# Designing a minibinder for a pyridoxamine 5'-phosphate oxidase family protein

A phenylalanine on a helix, with a tryptophan nearby, marks this binding site. The target is a pyridoxamine 5'-phosphate oxidase family protein from Sphingomonadales, and its designed partner is a 69-residue minibinder.

Target sequence: MTDDTTKFWNTVDHLRVAMMTTQTPNGLESRPMSAYVDKDAHTITFITRLDSSKIDDLQNDAHVNLAFADTSANKYVSVTGTARVARDPVRQKALWNAFAEAWMPEGPEAPTTALIDVTPASATIWDSPGKIAMLIKVARANLTQTPPHDDNVTRVTL

Starting binder: GELFPDAKDPQKREEFKQLMFEAIEKGDPDEYFKKFKFTDEQKKNFKQYMKNFKNNPGMKAAFFASQAQ

Co-folded model of the target and the binder:
Amino acid sequence: MTDDTTKFWNTVDHLRVAMMTTQTPNGLESRPMSAYVDKDAHTITFITRLDSSKIDDLQNDAHVNLAFADTSANKYVSVTGTARVARDPVRQKALWNAFAEAWMPEGPEAPTTALIDVTPASATIWDSPGKIAMLIKVARANLTQTPPHDDNVTRVTL
Amino acid sequence: GELFPDAKDPQKREEFKQLMFEAIEKGDPDEYFKKFKFTDEQKKNFKQYMKNFKNNPGMKAAFFASQAQ
């Protein structure tokens, strides 16, 4: 496992909320989704209802993008991957929490409760440098009369 | 066991959500944990979300939008 792969999993585990983009008959559509990240197992999982329109979309085209953003920390991640939808009541119960309990009254074992497992293929991470590192970049650019290098971008094959 | 046995009762679900929002805004989940049967792992998970929301109010808004989908 590379340092960039570890950075990817740590970052998405920290950010947790993604805009999930799917292909629909009318084009690309996105919605906010709360991710359950297991960085040791390398899994990204979402709890969903089978009667959601995104389920039909994923069954027709499993390709997805997950966009994570923390504008306060100036951190962004774009994940390219594929989604698999399946019920797994054991995993659904294990992932169940106060928020799922509040918004999904049918419960973890309901026939309409399911999981979306996303397998990442690649990602791009935009990460803000520290305040001192940014000052060094600006000073160096002024001395050489060249723009600062874009070393805030990490590209990972997964 | 069940996290919240009255979850299908709309009035009880609103109470559950109201106490959740109060715990998050006050940064103090003890009353919420006393009233409902949380496991230790569920308490730990909730506290982590509270910390995340305190540090990132924009992410709090996005998280709750994801719940209302």

All structures here, like all gains, losses and neutral effects, are computed rather than measured. Each mutant makes one replacement in the working design, the best binder so far, which stays unchanged unless a replacement is kept.

## K17Y

Q: Is binding lower or higher after K17Y?

A: Far lower, by prediction. In binder helix 1, Lys17 rests against target Ala102 and Trp103. The mutant cannot be placed reliably, perhaps because a rigid ring fits poorly where a flexible chain lies.

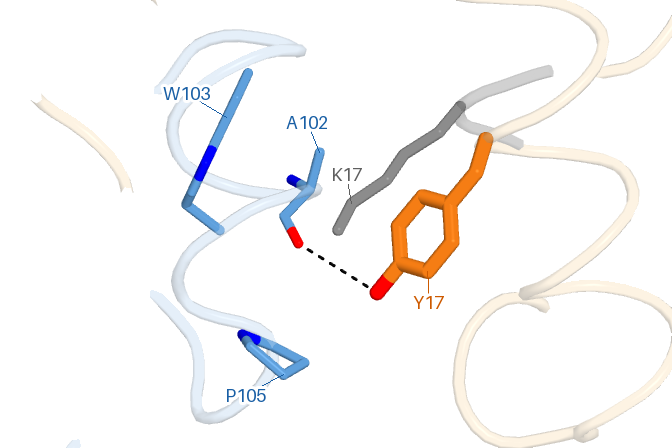
K17Y near target Ala102, Trp103 and Pro105, with the old side chain gray, the new one orange and target residues blue. These views use one predicted model apiece and draw its polar contacts as dashes; a bond that most other predictions lack is treated as absent in the text.

## A7Y

Q: How does the A7Y mutant bind compared with the working design?

A: It is predicted to bind much more weakly. Ala7, in a binder loop, grazes target Glu101 and Pro105. Tyrosine packs against that proline, and binder Ile24 gains contact with target Phe99, so the contacts leave the loss unexplained.

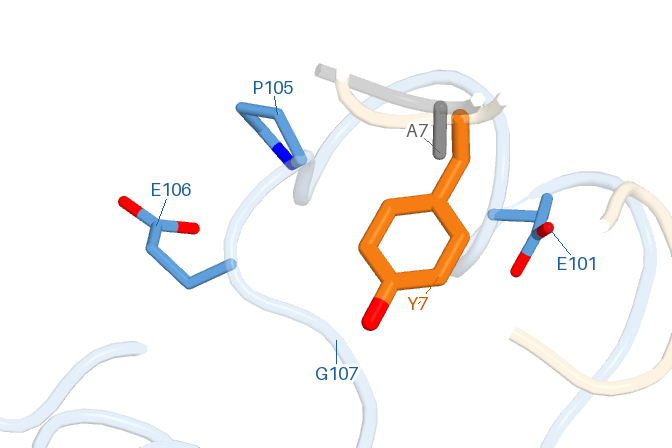
A7Y near target Glu101, Pro105, Glu106 and Gly107.

## N56Y

Q: What does N56Y do to complex formation?

A: It is predicted to disfavour it strongly. Binder loop residue Asn56 hydrogen-bonds to target Asp70. With tyrosine, the binding arrangement is uncertain, suggesting that a small polar group suits this spot.

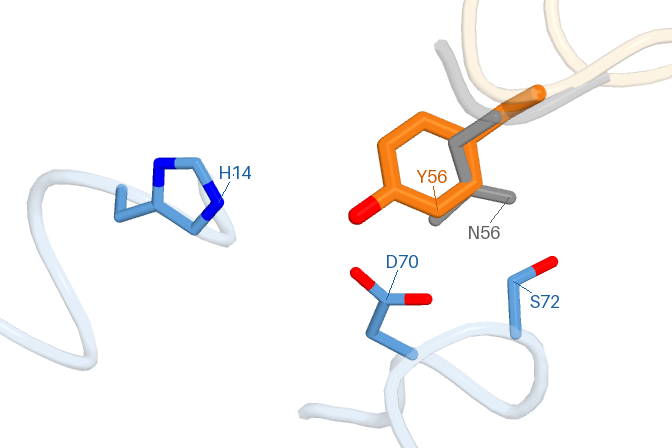
N56Y overlaid on the earlier pose, with target His14, Asp70 and Ser72.

## K17F

Q: Does binding rise or fall after K17F?

A: Predicted binding falls sharply. The lysine's packing against target Ala102 and Trp103 again gives way to an unreliable model. Phenylalanine lacks tyrosine's hydroxyl, so their shared ring, or losing lysine, is the likelier problem.

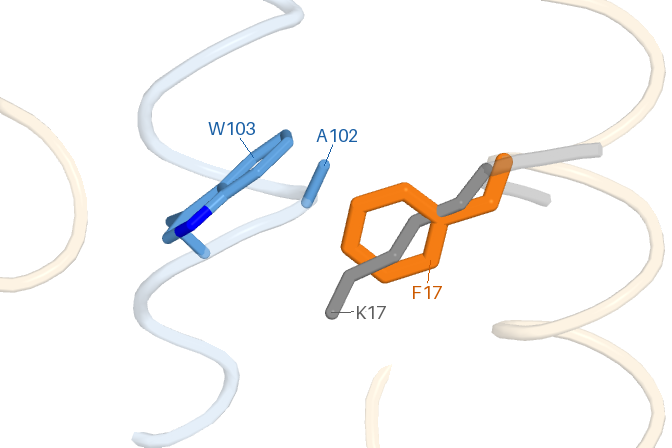
K17F beside target Ala102 and Trp103.

## I24E

Q: How does the I24E mutant compare with the working design?

A: Its computed binding is far weaker. Ile24, in binder helix 1, brushes target Phe99, whereas the mutant finds no dependable placement. A charge may be costly beside that hydrophobic ring.

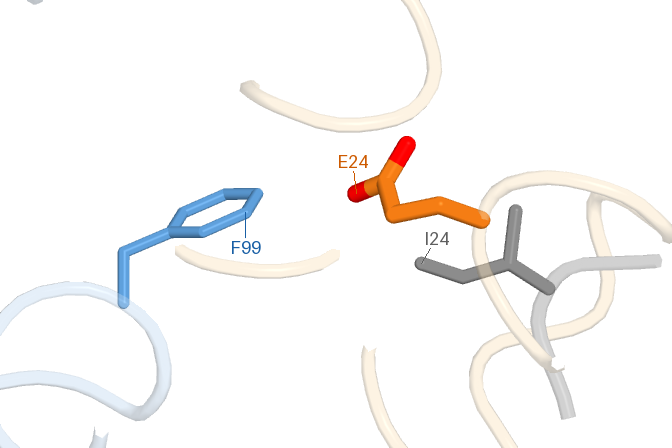
I24E beside target Phe99.

## F64I

Q: How does F64I affect complex formation?

A: The complex is predicted to be heavily disfavoured. Phe64, in binder helix 4, meets target Phe99 and Trp103. The mutant's position is uncertain; shorter, branched isoleucine probably cannot reproduce that aromatic packing.

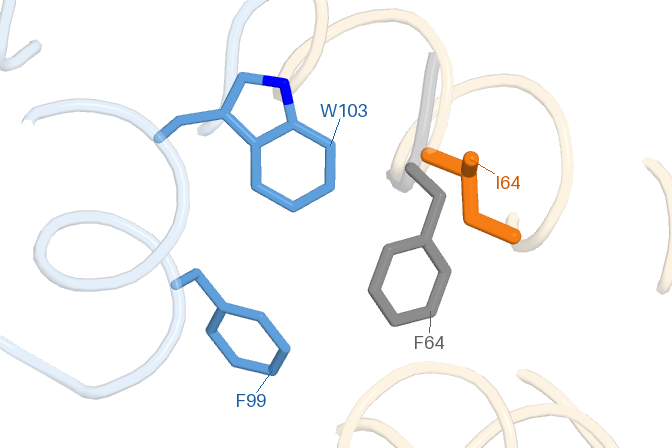
F64I beside target Phe99 and Trp103.

## N45D

Q: Is binding lower or higher after N45D?

A: Predicted binding is higher, and N45D is kept. Both side chains, in binder helix 3, only skim target Asn97. Binder Tyr49 gains a hydrogen bond to that asparagine, while binder Leu3 leaves target Glu101, so the benefit may be indirect.

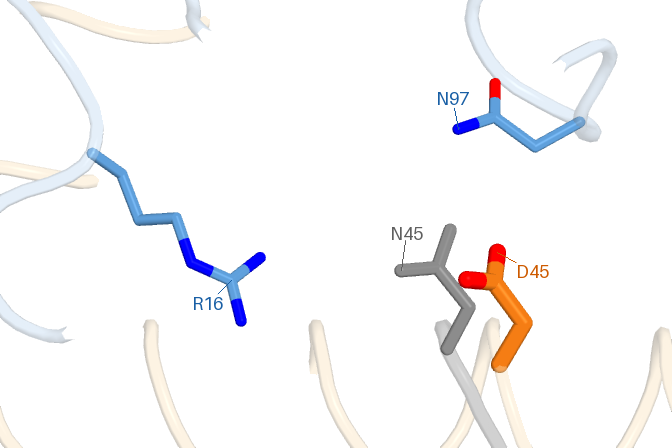
N45D near target Arg16 and Asn97.

## Q67M

Q: How does the Q67M mutant bind relative to the working design?

A: About equally in the prediction, so it is not kept. Gln67, in binder helix 4, hydrogen-bonds to target Ser34 and touches target Trp103. Methionine trades that bond for contact with target Phe99, and binder Tyr49 gains a hydrogen bond to target Arg16. These changes may cancel.

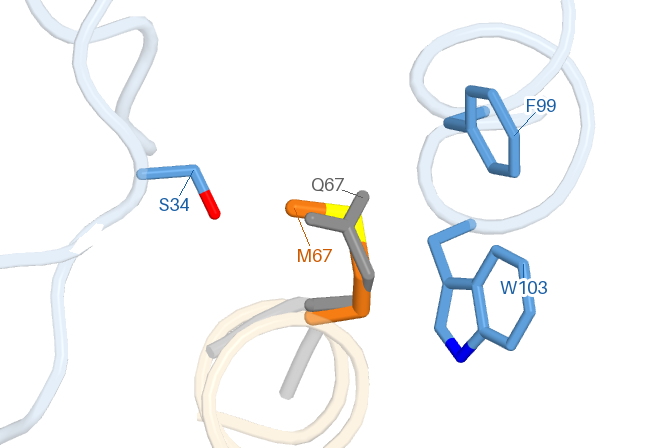
Q67M with target Ser34, Phe99 and Trp103.

## F64V

Q: What happens to complex formation with F64V?

A: It is predicted to suffer greatly. Valine loses the phenylalanine's hold on target Phe99 and Trp103, probably for lack of reach. Other contacts with target Val17, Met33 and Trp103 disappear, and new ones with target Arg16 apparently cannot compensate.

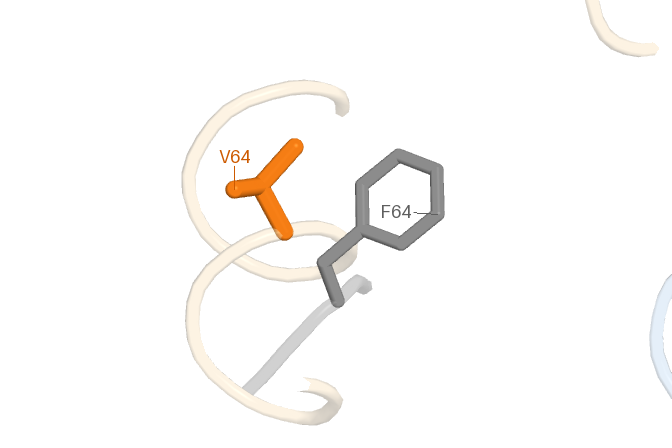
F64V, with the old binder overlaid on the new pose.

## T39D

Q: Does T39D raise or lower binding?

A: It lowers predicted binding greatly. Neither residue in this binder loop touches the target consistently, and binder Leu3 gains contacts with target Ala98 and Glu101. The contacts do not explain the drop.

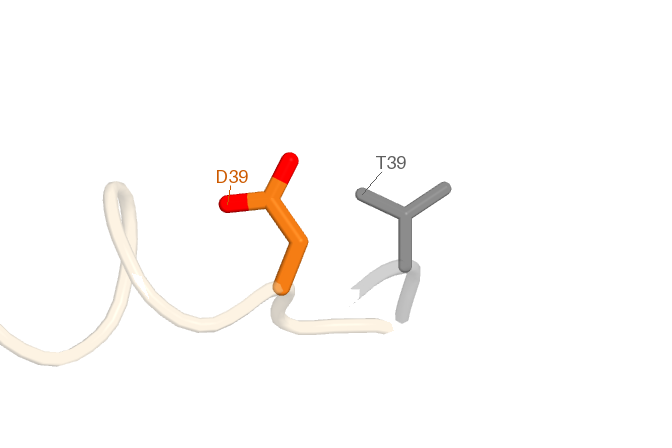
T39D, with no target residue near enough to draw.

## D45I

Q: How does the D45I mutant compare with the working design?

A: It is expected to bind more weakly. The light contact with target Asn97 vanishes, as does binder Tyr49's hydrogen bond to it, although binder Leu3 gains packing. Aspartate seems to support this polar edge better.

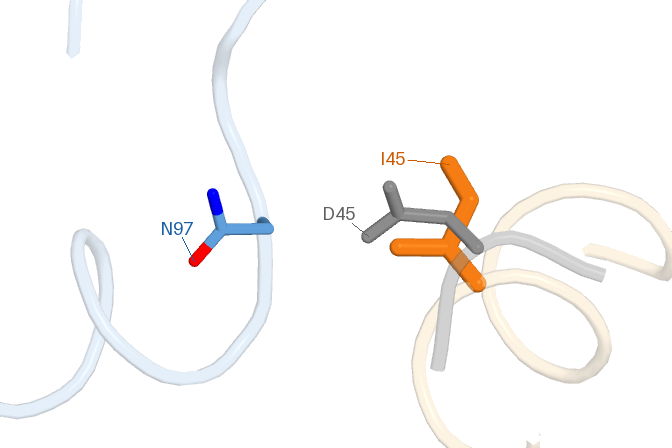
D45I near target Asn97.

## N52Y

Q: What does N52Y do to complex formation?

A: It is predicted to favour it, and N52Y joins N45D in the working design. Asn52, in binder helix 3, hardly reaches target Arg16. Tyrosine lies against target Leu15, Arg16 and Val17 and hydrogen-bonds to the backbone of target Ala69, so both ring and hydroxyl plausibly help.

Binder Asp45 takes over from Tyr49 in bonding to target Asn97, and binder Gln48 bonds to target Arg16, while binder helix 1 loses some packing.

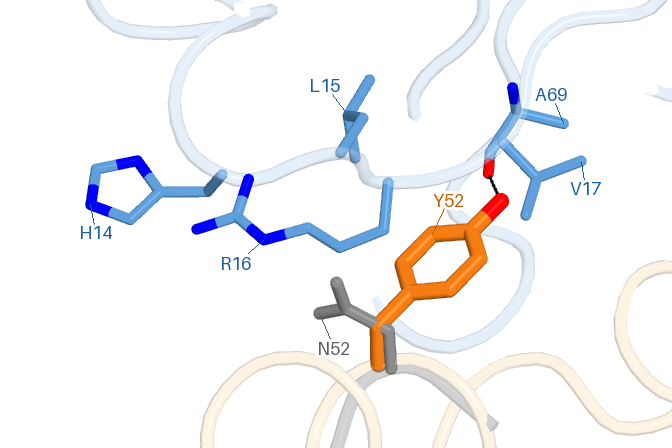
N52Y with target His14, Leu15, Arg16, Val17 and Ala69, the old binder overlaid on the new pose.

## F46W

Q: Is binding lower or higher after F46W?

A: Much lower, as modelled. In binder helix 3, either ring contacts target Ala98 and Phe99. However, binder Ile24 loses target Phe99 and binder Met59 loses target Met19, suggesting that the extra bulk disturbs packing elsewhere.

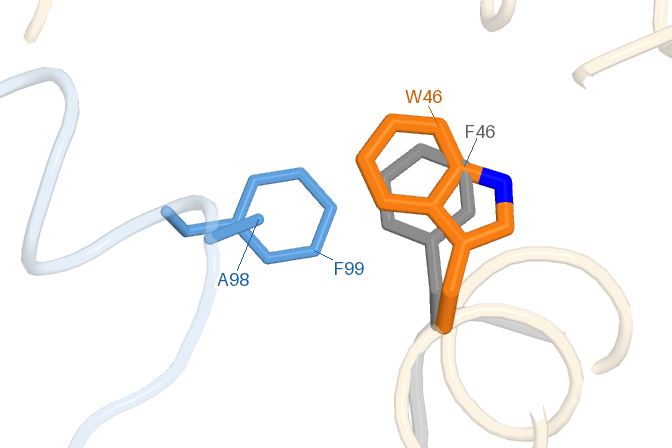
F46W beside target Ala98 and Phe99.

## F16L

Q: How does the F16L mutant bind relative to the working design?

A: Far more weakly, by prediction. Phe16, in binder helix 1, covers target Ala98, Glu101 and Ala102; leucine misses Ala98. The binder's opening loop also exchanges contacts, losing the salt bridge from its Lys8 to target Glu101. The full ring may brace this region.

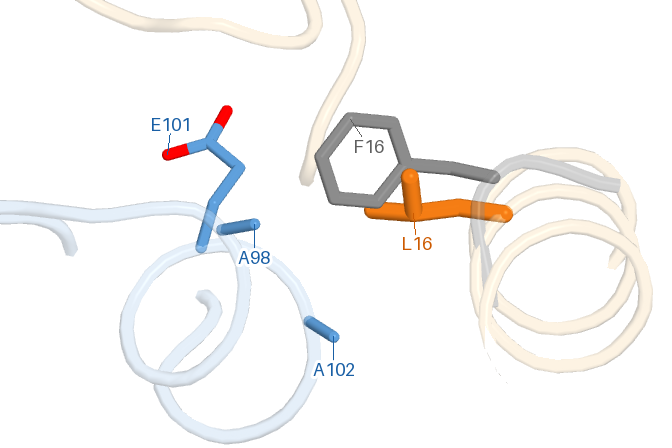
F16L beside target Ala98, Glu101 and Ala102.

## M20V

Q: How does M20V affect complex formation?

A: The complex is predicted to be strongly disfavoured. Met20, in binder helix 1, spans target Phe99, Ala102 and Trp103. Valine retains only Phe99, and binder Phe38 loses target Ala98. Methionine's length and flexibility probably matter.

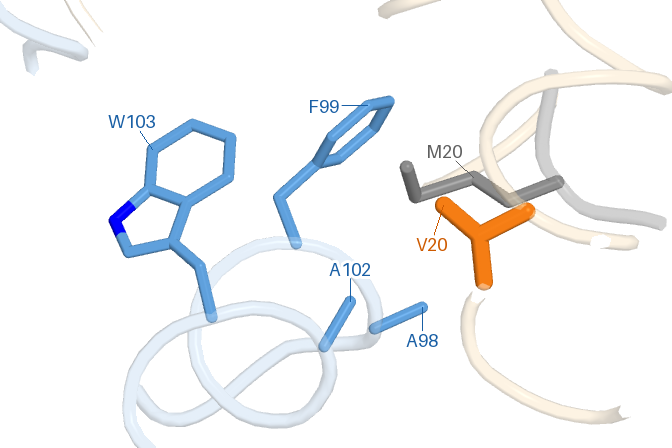
M20V with target Ala98, Phe99, Ala102 and Trp103.

## R13I

Q: Does binding rise or fall after R13I?

A: Computed binding falls steeply. Arg13, in binder helix 1, forms a salt bridge with target Glu101 and hydrogen-bonds to the target backbone at Glu101 and Ala102. Isoleucine keeps only the packing against target Pro105, and binder Lys8's salt bridge goes too. Losing these polar links is the likely cause.

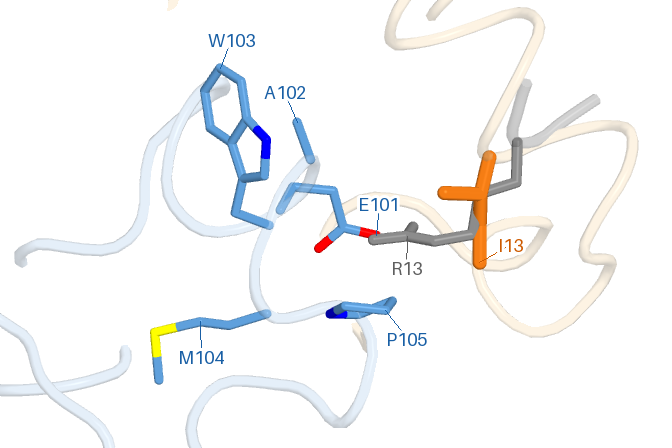
R13I beside target residues Glu101 through Pro105.

## Q48E

Q: How does the Q48E mutant compare with the working design?

A: Predicted binding is essentially the same, so it is not kept. In binder helix 3, Gln48's hydrogen bond and packing with target Arg16 become a salt bridge, and binder Ala62 gains contact with target Pro32. The cost of drawing charges out of water may offset their attraction.

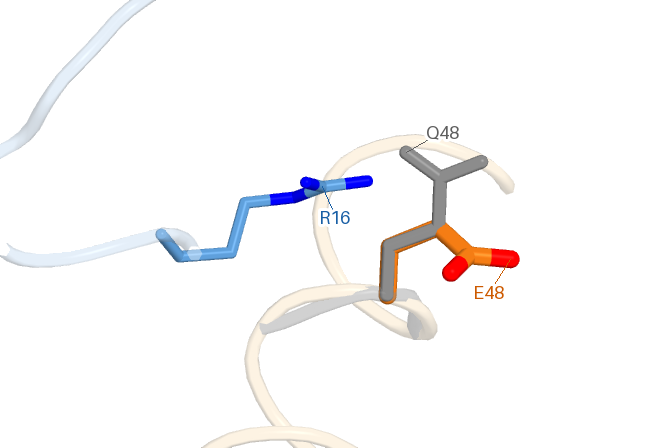
Q48E beside target Arg16.

## What this target wants

The best design carries N45D and N52Y. It is predicted to bind far better than the starting binder, with a confidently modelled interface.

Final binder: GELFPDAKDPQKREEFKQLMFEAIEKGDPDEYFKKFKFTDEQKKDFKQYMKYFKNNPGMKAAFFASQAQ

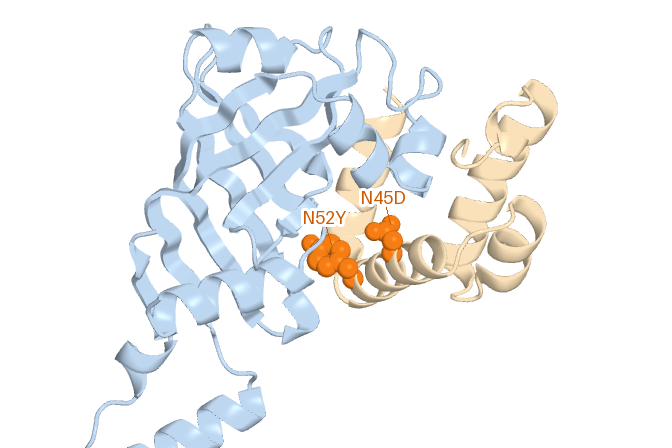
The final complex, with the target pale blue, the binder pale orange and the N45D and N52Y side chains as orange spheres.

The predictions favour a closely fitted hydrophobic surface around target Ala98, Phe99, Ala102 and Trp103, with phenylalanines at binder positions 16, 46 and 64, methionine at 20 and isoleucine at 24. Around it, they favour binder Arg13 for target Glu101, binder Asp45 for target Asn97, binder Asn56 for target Asp70, and binder Tyr52 against target Leu15 through Val17. Binder position 48 tolerates glutamate, and 67 methionine.

They argue against smaller side chains at binder positions 16, 20 and 64, tryptophan at 46, aromatic rings at 7, 17 and 56, acids at 24 and 39, and isoleucine at 13 and 45.